Side-chain replacements in an antibody Fv against a DNA base-flipping protein

The target is a DNA base-flipping protein from Escherichia coli: MLVSCAMRLHSGVFPDYAEKLPQEEKMEKEDSFPQRVWQIVAAIPEGYVTTYGDVAKLAGSPRAARQVGGVLKRLPEGSTLPWHRVVNRHGTISLTGPDLQRQRQALLAEGVMVSGSGQIDLQRYRWNY

The starting binder is an antibody Fv: VH: QVQLQESGPGLVKPSETLSLTCTVSGFIHSGSPSHWVRQAPGKGLEWLGVILGDGTTYYNTPFTSRLTISVDTSKNQFSLKLSSVTAADTAVYYCARDGNNAIAHWGQGTLVTVSS VL: EIVLTQSPDFQSVTPKEKVTITCRASQSVYFLLHWYQQKPDQSPKLLIKHANILQSGIPSRFSGSGSGTDFTLTINSLEAEDAATYYCQQYYIYPLTFGQGTKLEIK

Structure prediction before any mutation:
């Protein structure tokens, strides 16, 4: 059975530099879903994107993509979180009008090619954590 | 490899504008958050402000009326202007940029002295 | 504005001993807390990002822990080259802020 090996594999989100089992279990029980979303989004590197669904999966709630969107919509003014690196499952910016253009400009500035309509080539730019 | 270098006058008279430029080389992309941080002699680090890839700026509260940070992407440069300086603005000024969501790339720093 | 208070301000330490530096935030910054090392006449150097992620090229004797308001930087067998000033820095919300610094010297 590979469950034990899978639990010991290092993804990119929470490096295991400290005590593994008690530390990981304690953090999971203490972290709220918004906090887990923040941690994952903060880890997305410049020049890459991910999807609301990927963030939800990494946060431990794989069906909660809509809830990820809600967390990002409620970010406080002055938040440092790189929410602009999160797009929908089609590789498209979900915002419209001026908000689409703001997110597009942020991504273009990081070297992510974004069409005028907000389309991104996920095969090329998807974060491979 | 990303490298940053501050340039500008090392001596500025009181009431004038302190103006510095940061030249960035080894750049993977132009839009990483770009910061100015200063350190008065013998003191700690003081964050001044940032310009983001979309042009948005945030300034530390004491500097909101005096500080302007701008970018020139065609020259791979970003700049600091601090108006109405006094002796309290004497410091080493660092330009810096994000790498993987933290301020990872720092210039060597340049001392700016405000004196008559 | 989020105030970061480090402890101690200064510590004179013997090589090979364990050193602990704390950083307390005036409100929760979650895990969005970084640690920097600054040696005399040098620029700051990022040691640890997001509370506990050790940066490439940083010796494994350095580690970080904590979340929320209480954070710790640990050096597990101090070496002479670790004499420096250490800063915590929150990267949760603008304006970004640094702790006042902790200076380590070798006895």
């Amino acid at each position: 059975m590979l469950v034990s090996c899978a639990m010991r594999l290092h993804s990119g989100v929470f490096p295991d530099y400290a005590e593994k089992l008690p530390q990981e279990e304690k953090m999971e029980k203490e972290d709220s879903f918004p906090q887990r979303v923040w941690q994952i989004v903060a880890a997305i590197p410049e020049g890459y994107v991910t999807t609301y669904g990927d963030v939800a999966k990494l946060a431990g709630s794989p069906r909660a993509a809509r809830q990820v969107g809600g967390v990002l919509k409620r970010l406080p003014e002055g938040s440092t979180l790189p929410w602009h690196r999160v797009v929908n499952r089609h590789g498209t910016i979900s915002l419209t009008g001026p908000d689409l253009q703001r997110q597009r400009q942020a991504l273009l500035a990081e070297g992510v090619m974004v069409s005028g309509s907000g389309q991104i080539d996920l095969q090329r730019y998807r974060w491979n954590y | 490899q990303v490298q940053l270098q501050e340039s500008g006058p090392g001596l500025v008279k009181p009431s004038e504008t302190l103006s510095l430029t940061c030249t960035v080389s080894g750049f993977i992309h132009s839009g990483s958050p770009s910061h100015w941080v200063r350190q008065a002699p013998g003191k700690g680090l003081e964050w001044l402000g940032v310009i983001l890839g979309d042009g948005t700026t945030y300034y530390n509260t004491p500097f909101t009326s005096r500080l302007t940070i701008s970018v020139d992407t065609s020259k791979n440069q970003f700049s600091l202007k601090l108006s109405s300086v006094t002796a309290a603005d004497t410091a080493v000024y660092y330009c810096a940029r994000d790498g993987n969501n933290a301020i990872a790339h720092w210039g060597q720093g340049t001392l700016v002295t405000v004196s008559s | 504005e989020i105030v970061l208070t480090q402890s101690p301000d200064f510590q004179s330490v013997t090589p090979k001993e364990k050193v602990t530096i704390t950083c307390r935030a005036s409100q929760s910054v979650y895990f969005l807390l970084h640690w920097y090392q600054q040696k005399p006449d040098q620029s700051p150097k990022l040691l640890i990002k997001h509370a506990n992620i050790l940066q490439s090229g940083i010796p494994s004797r350095f580690s970080g822990s904590g979340s929320g308001t209480d954070f710790t930087l640990t050096i597990n067998s101090l070496e002479a080259e670790d004499a420096a000033t250490y800063y915590c820095q929150q990267y949760y919300i603008y304006p970004l802020t640094f702790g006042q610094g902790t200076k380590l010297e070798i006895k």

Binder residues carry H: for the heavy chain or L: for the light chain, and target residues have no prefix. Numbering is sequential along each chain and follows no antibody scheme. All structures and effects on binding are computed, not measured.

The site combines helices and loops. The light chain covers a helical patch at Trp38, Gln39 and Ala42, while its CDR-L3 forms backbone hydrogen bonds with Gly78 and Thr80 in a target loop. CDR-H1 meets Glu46 and the stretch from Ala109 to Gly111. In CDR-H3, H:Asn101 hydrogen-bonds to Arg85 and the backbone of Ala42 and Ile44. Each step modifies the template, meaning the best design so far.

Step 1. H:Gly99Phe leaves the Fv an about equally good binder in prediction. Neither residue makes steady contact with the target from this CDR-H3 position. Contacts appear elsewhere, including a hydrogen bond from H:Thr56 to Arg102, but bring no clear benefit. The template keeps glycine.

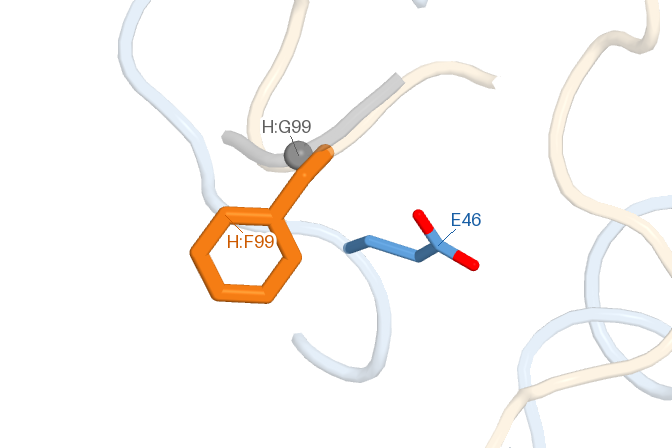
H:Gly99Phe near Glu46, with the old side chain gray, the new one orange and the target residue blue. Here and below, any dashes link polar atoms that lie close in one sampled model; the discussion ignores those that don't recur across predictions.

Step 2. Following H:His29Phe, H:Ser32Tyr and H:Leu52Ile, the target is expected to be bound less well than by the template. H:Phe29 lies against Glu110 and Gly111 as histidine did, H:Tyr32 trades a hydrogen bond to Glu46 for packing against Glu46 and Glu110, and H:52 remains without steady contact. The pose shifts, bringing L:Asp70 near Glu24. Repulsion between these acids may contribute, but no single replacement can be blamed. None is kept.

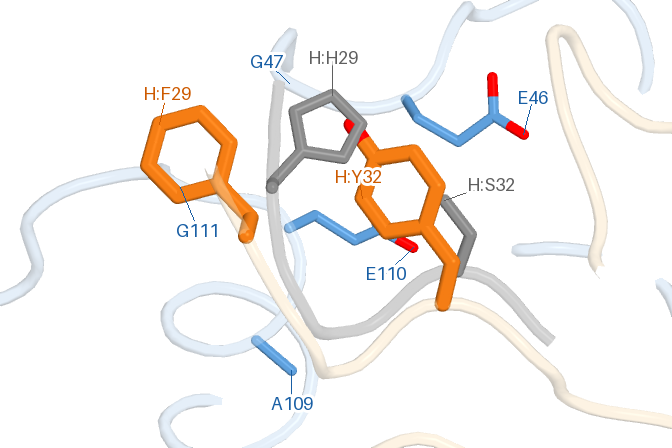
H:His29Phe and H:Ser32Tyr with Glu46, Gly47, Ala109, Glu110 and Gly111.

Step 3. L:Tyr92Thr is computed to be unfavorable for binding. Threonine retains the backbone hydrogen bonds to Thr80 and still touches Trp38, although the pose shifts. A small branched side chain probably covers the tryptophan less well than an aromatic ring does. The template is unchanged.

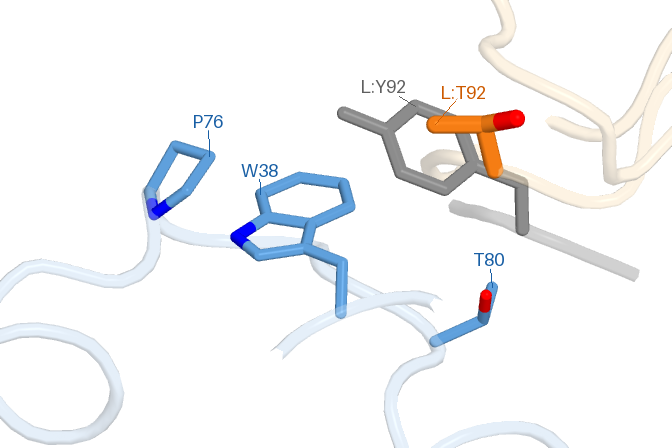
L:Tyr92Thr with Trp38, Pro76 and Thr80.

Step 4. With L:Tyr30Ile, L:Leu32Met and L:Tyr94Gln, predicted binding is far looser than the template's. L:Ile30 keeps Trp38 but loses Gln35, L:Met32 reaches Leu81 where leucine grazed Ala42, and L:Gln94 preserves the contacts with Gly78 and Thr80. In the shifted pose, L:Tyr92 leaves Trp38 and H:Ser32 loses its bond to Glu46. Poorer aromatic packing around Trp38 is one plausible cause, and the set is discarded.

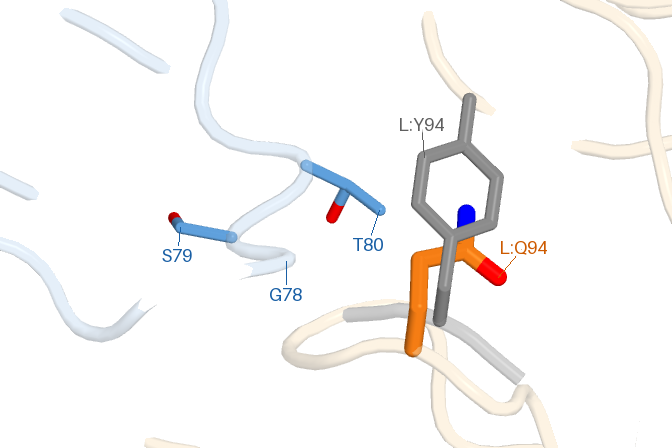
L:Tyr94Gln with Gly78, Ser79 and Thr80.

Step 5. The variant with H:His29Phe, H:Ser32Tyr and H:Asp98Asn is set against the template, and its modelled binding is superior. The pose shifts, and the two rings pack as in step 2. H:Asn98, like the aspartate before it, only brushes Glu46. Removing a negative charge near that glutamate may help, but this variant also lacks the H:Leu52Ile of step 2, so the comparison does not isolate the cause. All three replacements enter the template.

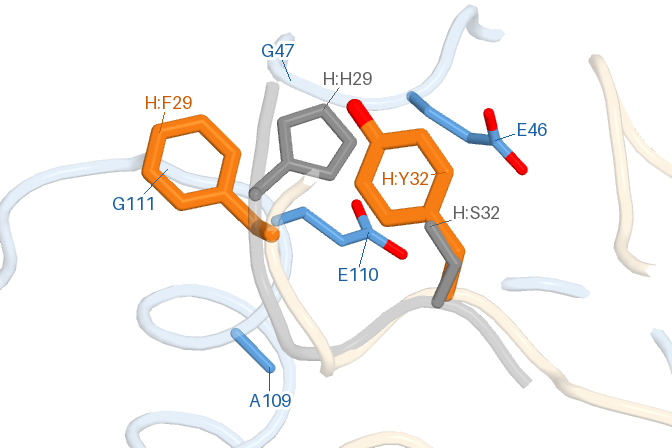
H:His29Phe and H:Ser32Tyr with Glu46, Gly47 and Ala109 to Gly111.

Step 6. H:Phe29Arg is predicted to reduce affinity. Arginine touches Ala109 and Gly111 but gives up the packing against Glu110, and it forms no salt bridge despite the nearby acids. This surface seems to suit a flat ring better than a flexible, charged chain. Phenylalanine stays.

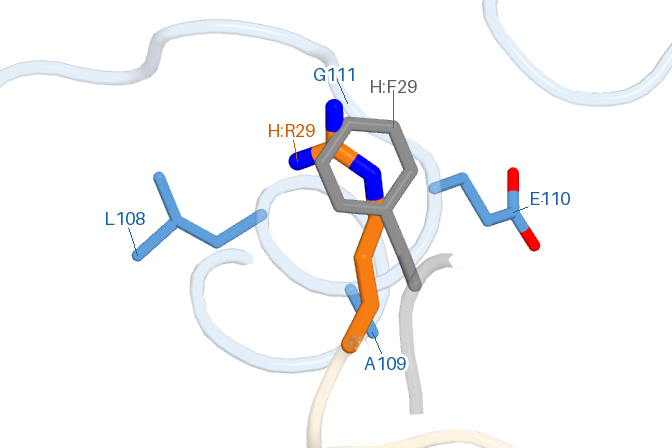
H:Phe29Arg with Leu108, Ala109, Glu110 and Gly111.

Step 7. L:Tyr91Thr leaves the Fv a far weaker predicted binder. The tyrosine rests against Thr80 and shares a backbone hydrogen bond with it, whereas the variant cannot be placed reliably on the target. Since this replacement is made alone, it suggests that the large ring matters, perhaps by supporting the shape of CDR-L3. The template keeps tyrosine.

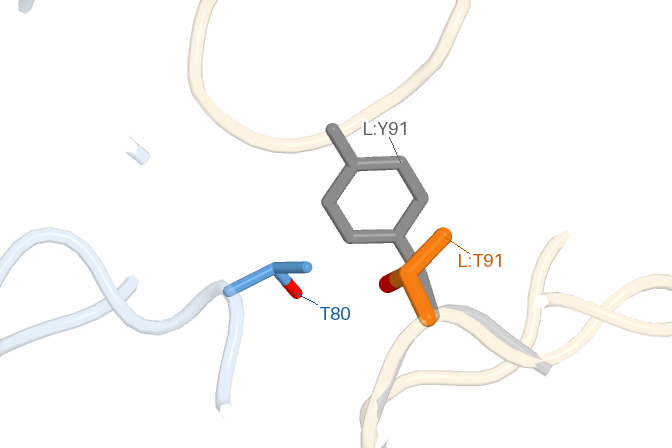
L:Tyr91Thr with Thr80, the old binder laid onto the new pose.

Step 8. Following H:Gly99Asn, L:Tyr30Glu and L:Tyr92Leu, the target is expected to be bound far worse than by the template. Beforehand, both tyrosines contact Trp38 and the glycine grazes Glu46. Afterward, the pose is too uncertain to assign contacts. Losing both rings beside Trp38 is a reasonable explanation, consistent with step 3, though the replacements cannot be separated. None is retained.

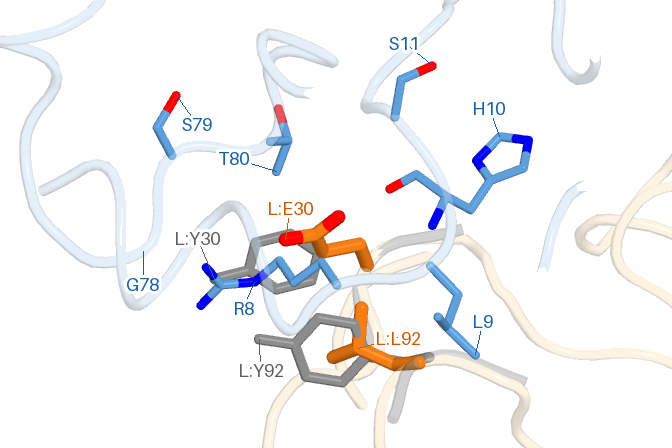
L:Tyr30Glu and L:Tyr92Leu with Arg8 to Ser11 and Gly78 to Thr80, the old binder overlaid on the new pose.

Step 9. Together, H:Ile28Thr and H:Ile103Val are computed to be favorable for binding. Neither position holds a steady contact with the target before or after, although H:Asn101 gains a backbone hydrogen bond to Glu46. The smaller side chains may let the heavy-chain loops settle differently, but their own contacts do not explain the gain. Both join the template.

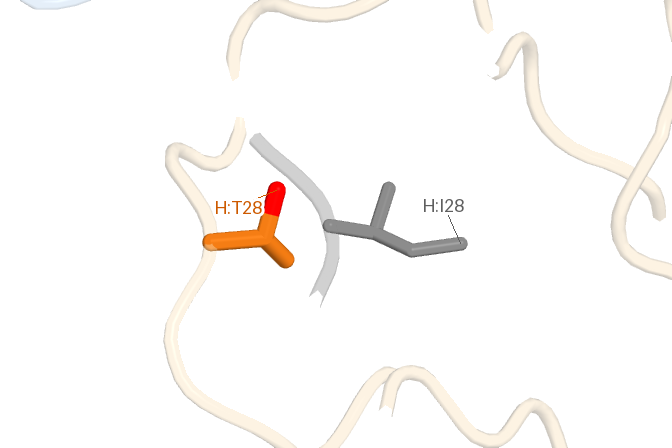
H:Ile28Thr, with no target residue close enough to be drawn.

Step 10. With H:Phe29Ser, L:Tyr91Glu and L:Tyr94Asn, modelled binding is far looser than the template's. The rings removed had covered Glu110 and Gly111 on one side of the site and Gly78 and Thr80 on the other. No dependable pose emerges without them. Step 7 suggests that losing L:Tyr91 could be enough, though all three may contribute. The template stands.

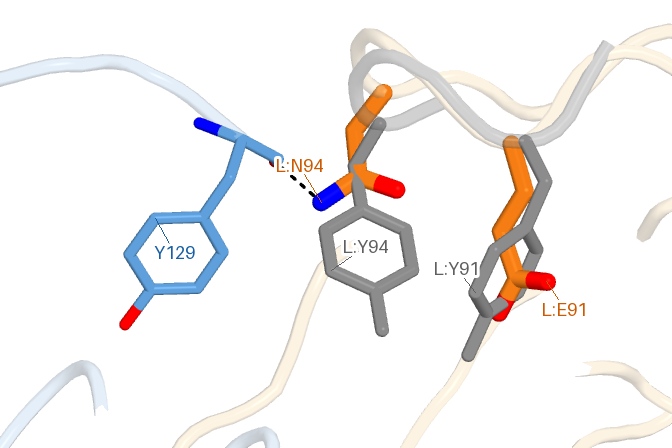
L:Tyr94Asn and L:Tyr91Glu with target Tyr129, the old binder laid onto the new pose.

Step 11. Set against the template, the variant with H:Gly99Tyr and L:Leu32Tyr is far inferior in predicted binding. The original residues have little or no target contact, and the variant has no trustworthy placement. Added bulk may crowd the loops. The tolerance of H:Phe99 in step 1 points tentatively to L:Tyr32, but that was a different template. Both replacements are dropped.

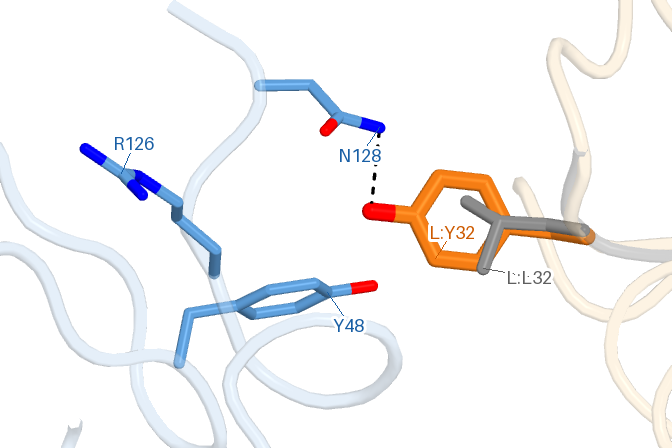
L:Leu32Tyr with target Tyr48, Arg126 and Asn128, the old binder superimposed on the new pose.

Step 12. H:Gly31Ser is predicted to be roughly neutral for affinity. Serine forms a backbone hydrogen bond with Ala109, which glycine only skims in this template. However, the pose shifts, taking H:Phe29 off Glu110 and Gly111 and ending the packing of H:Asp54 against Arg102. Gains and losses appear to cancel, and glycine stays.

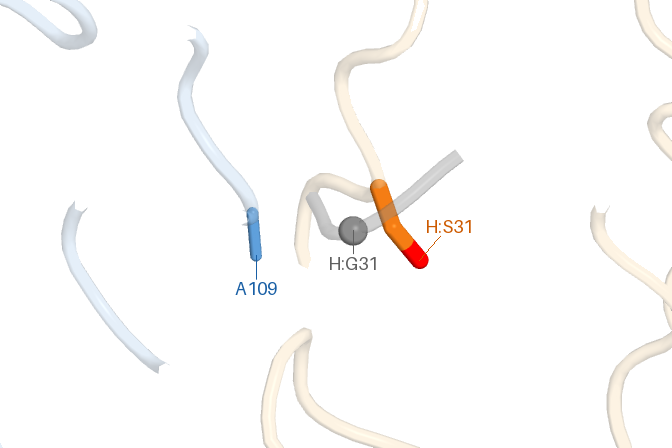
H:Gly31Ser with Ala109.

Step 13. H:Tyr32Ser leaves the Fv a slightly stronger predicted binder. Restoring serine exchanges packing against Glu46 and Glu110 for the original hydrogen bond to Glu46. As the pose adjusts, H:Phe29 extends onto Glu46 and Gly47 and H:Gly31 bonds to Ala109, while H:Asn100 and H:Asn101 lose backbone bonds to Glu46. The small side chain may let CDR-H1 seat more closely. This variant becomes the template.

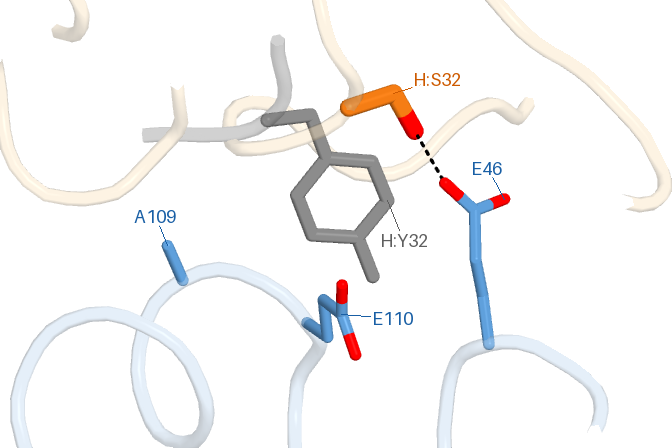
H:Tyr32Ser with Glu46, Ala109 and Glu110.

Step 14. Following H:Phe29Val and L:Phe31Thr, the target is expected to be bound far less well than by the template. H:Val29 holds none of the ring's contacts, and L:Thr31 touches Val13 instead of Trp38, Gln39 and Ala42. The binder shifts and loses hydrogen bonds to Ala109, Glu77 and Ala42. The shorter side chains probably cannot span the surfaces the rings covered, though their separate effects are unknown. Neither is kept.

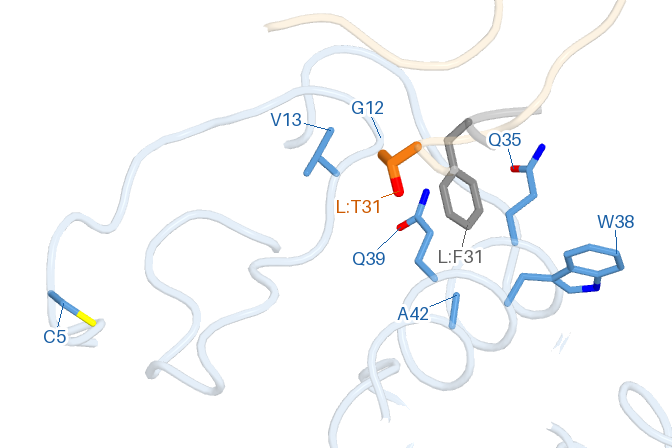
L:Phe31Thr with target residues including Val13, Trp38, Gln39 and Ala42.

The best design is the template from step 13, which is predicted to bind far better than the start. It carries H:Ile28Thr, H:His29Phe, H:Asp98Asn and H:Ile103Val, with the light chain unchanged.

Final sequence: VH: QVQLQESGPGLVKPSETLSLTCTVSGFTFSGSPSHWVRQAPGKGLEWLGVILGDGTTYYNTPFTSRLTISVDTSKNQFSLKLSSVTAADTAVYYCARNGNNAVAHWGQGTLVTVSS VL: EIVLTQSPDFQSVTPKEKVTITCRASQSVYFLLHWYQQKPDQSPKLLIKHANILQSGIPSRFSGSGSGTDFTLTINSLEAEDAATYYCQQYYIYPLTFGQGTKLEIK

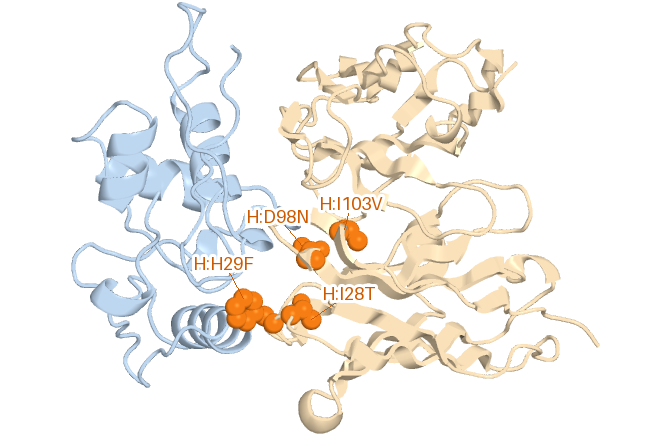
The final complex, with the target pale blue, the binder pale orange and side chains that differ from the start as orange spheres.

For this target, the predictions favor an aromatic light-chain surface: L:Tyr30, L:Phe31 and L:Tyr92 around Trp38, with L:Tyr91 and L:Tyr94 along the loop from Gly78 to Thr80. Single replacements support the rings at L:91 and L:92, while evidence for the others comes from combined changes.

On the heavy chain, they favor phenylalanine at H:29 against Glu110 and Gly111 and, slightly, a small hydrogen-bonding residue at H:32 facing Glu46. Neutral H:Asn98 and smaller residues at H:28 and H:103 accompany predicted gains. H:Asn101 supplies hydrogen bonds, and the final model has salt bridges from H:Asp54 to Arg102 and from L:Lys49 to Glu19, although no step tests these residues.

The predictions disfavor exchanging the light-chain rings or H:Phe29 for small or charged side chains, and adding bulk at H:99 and L:32 together.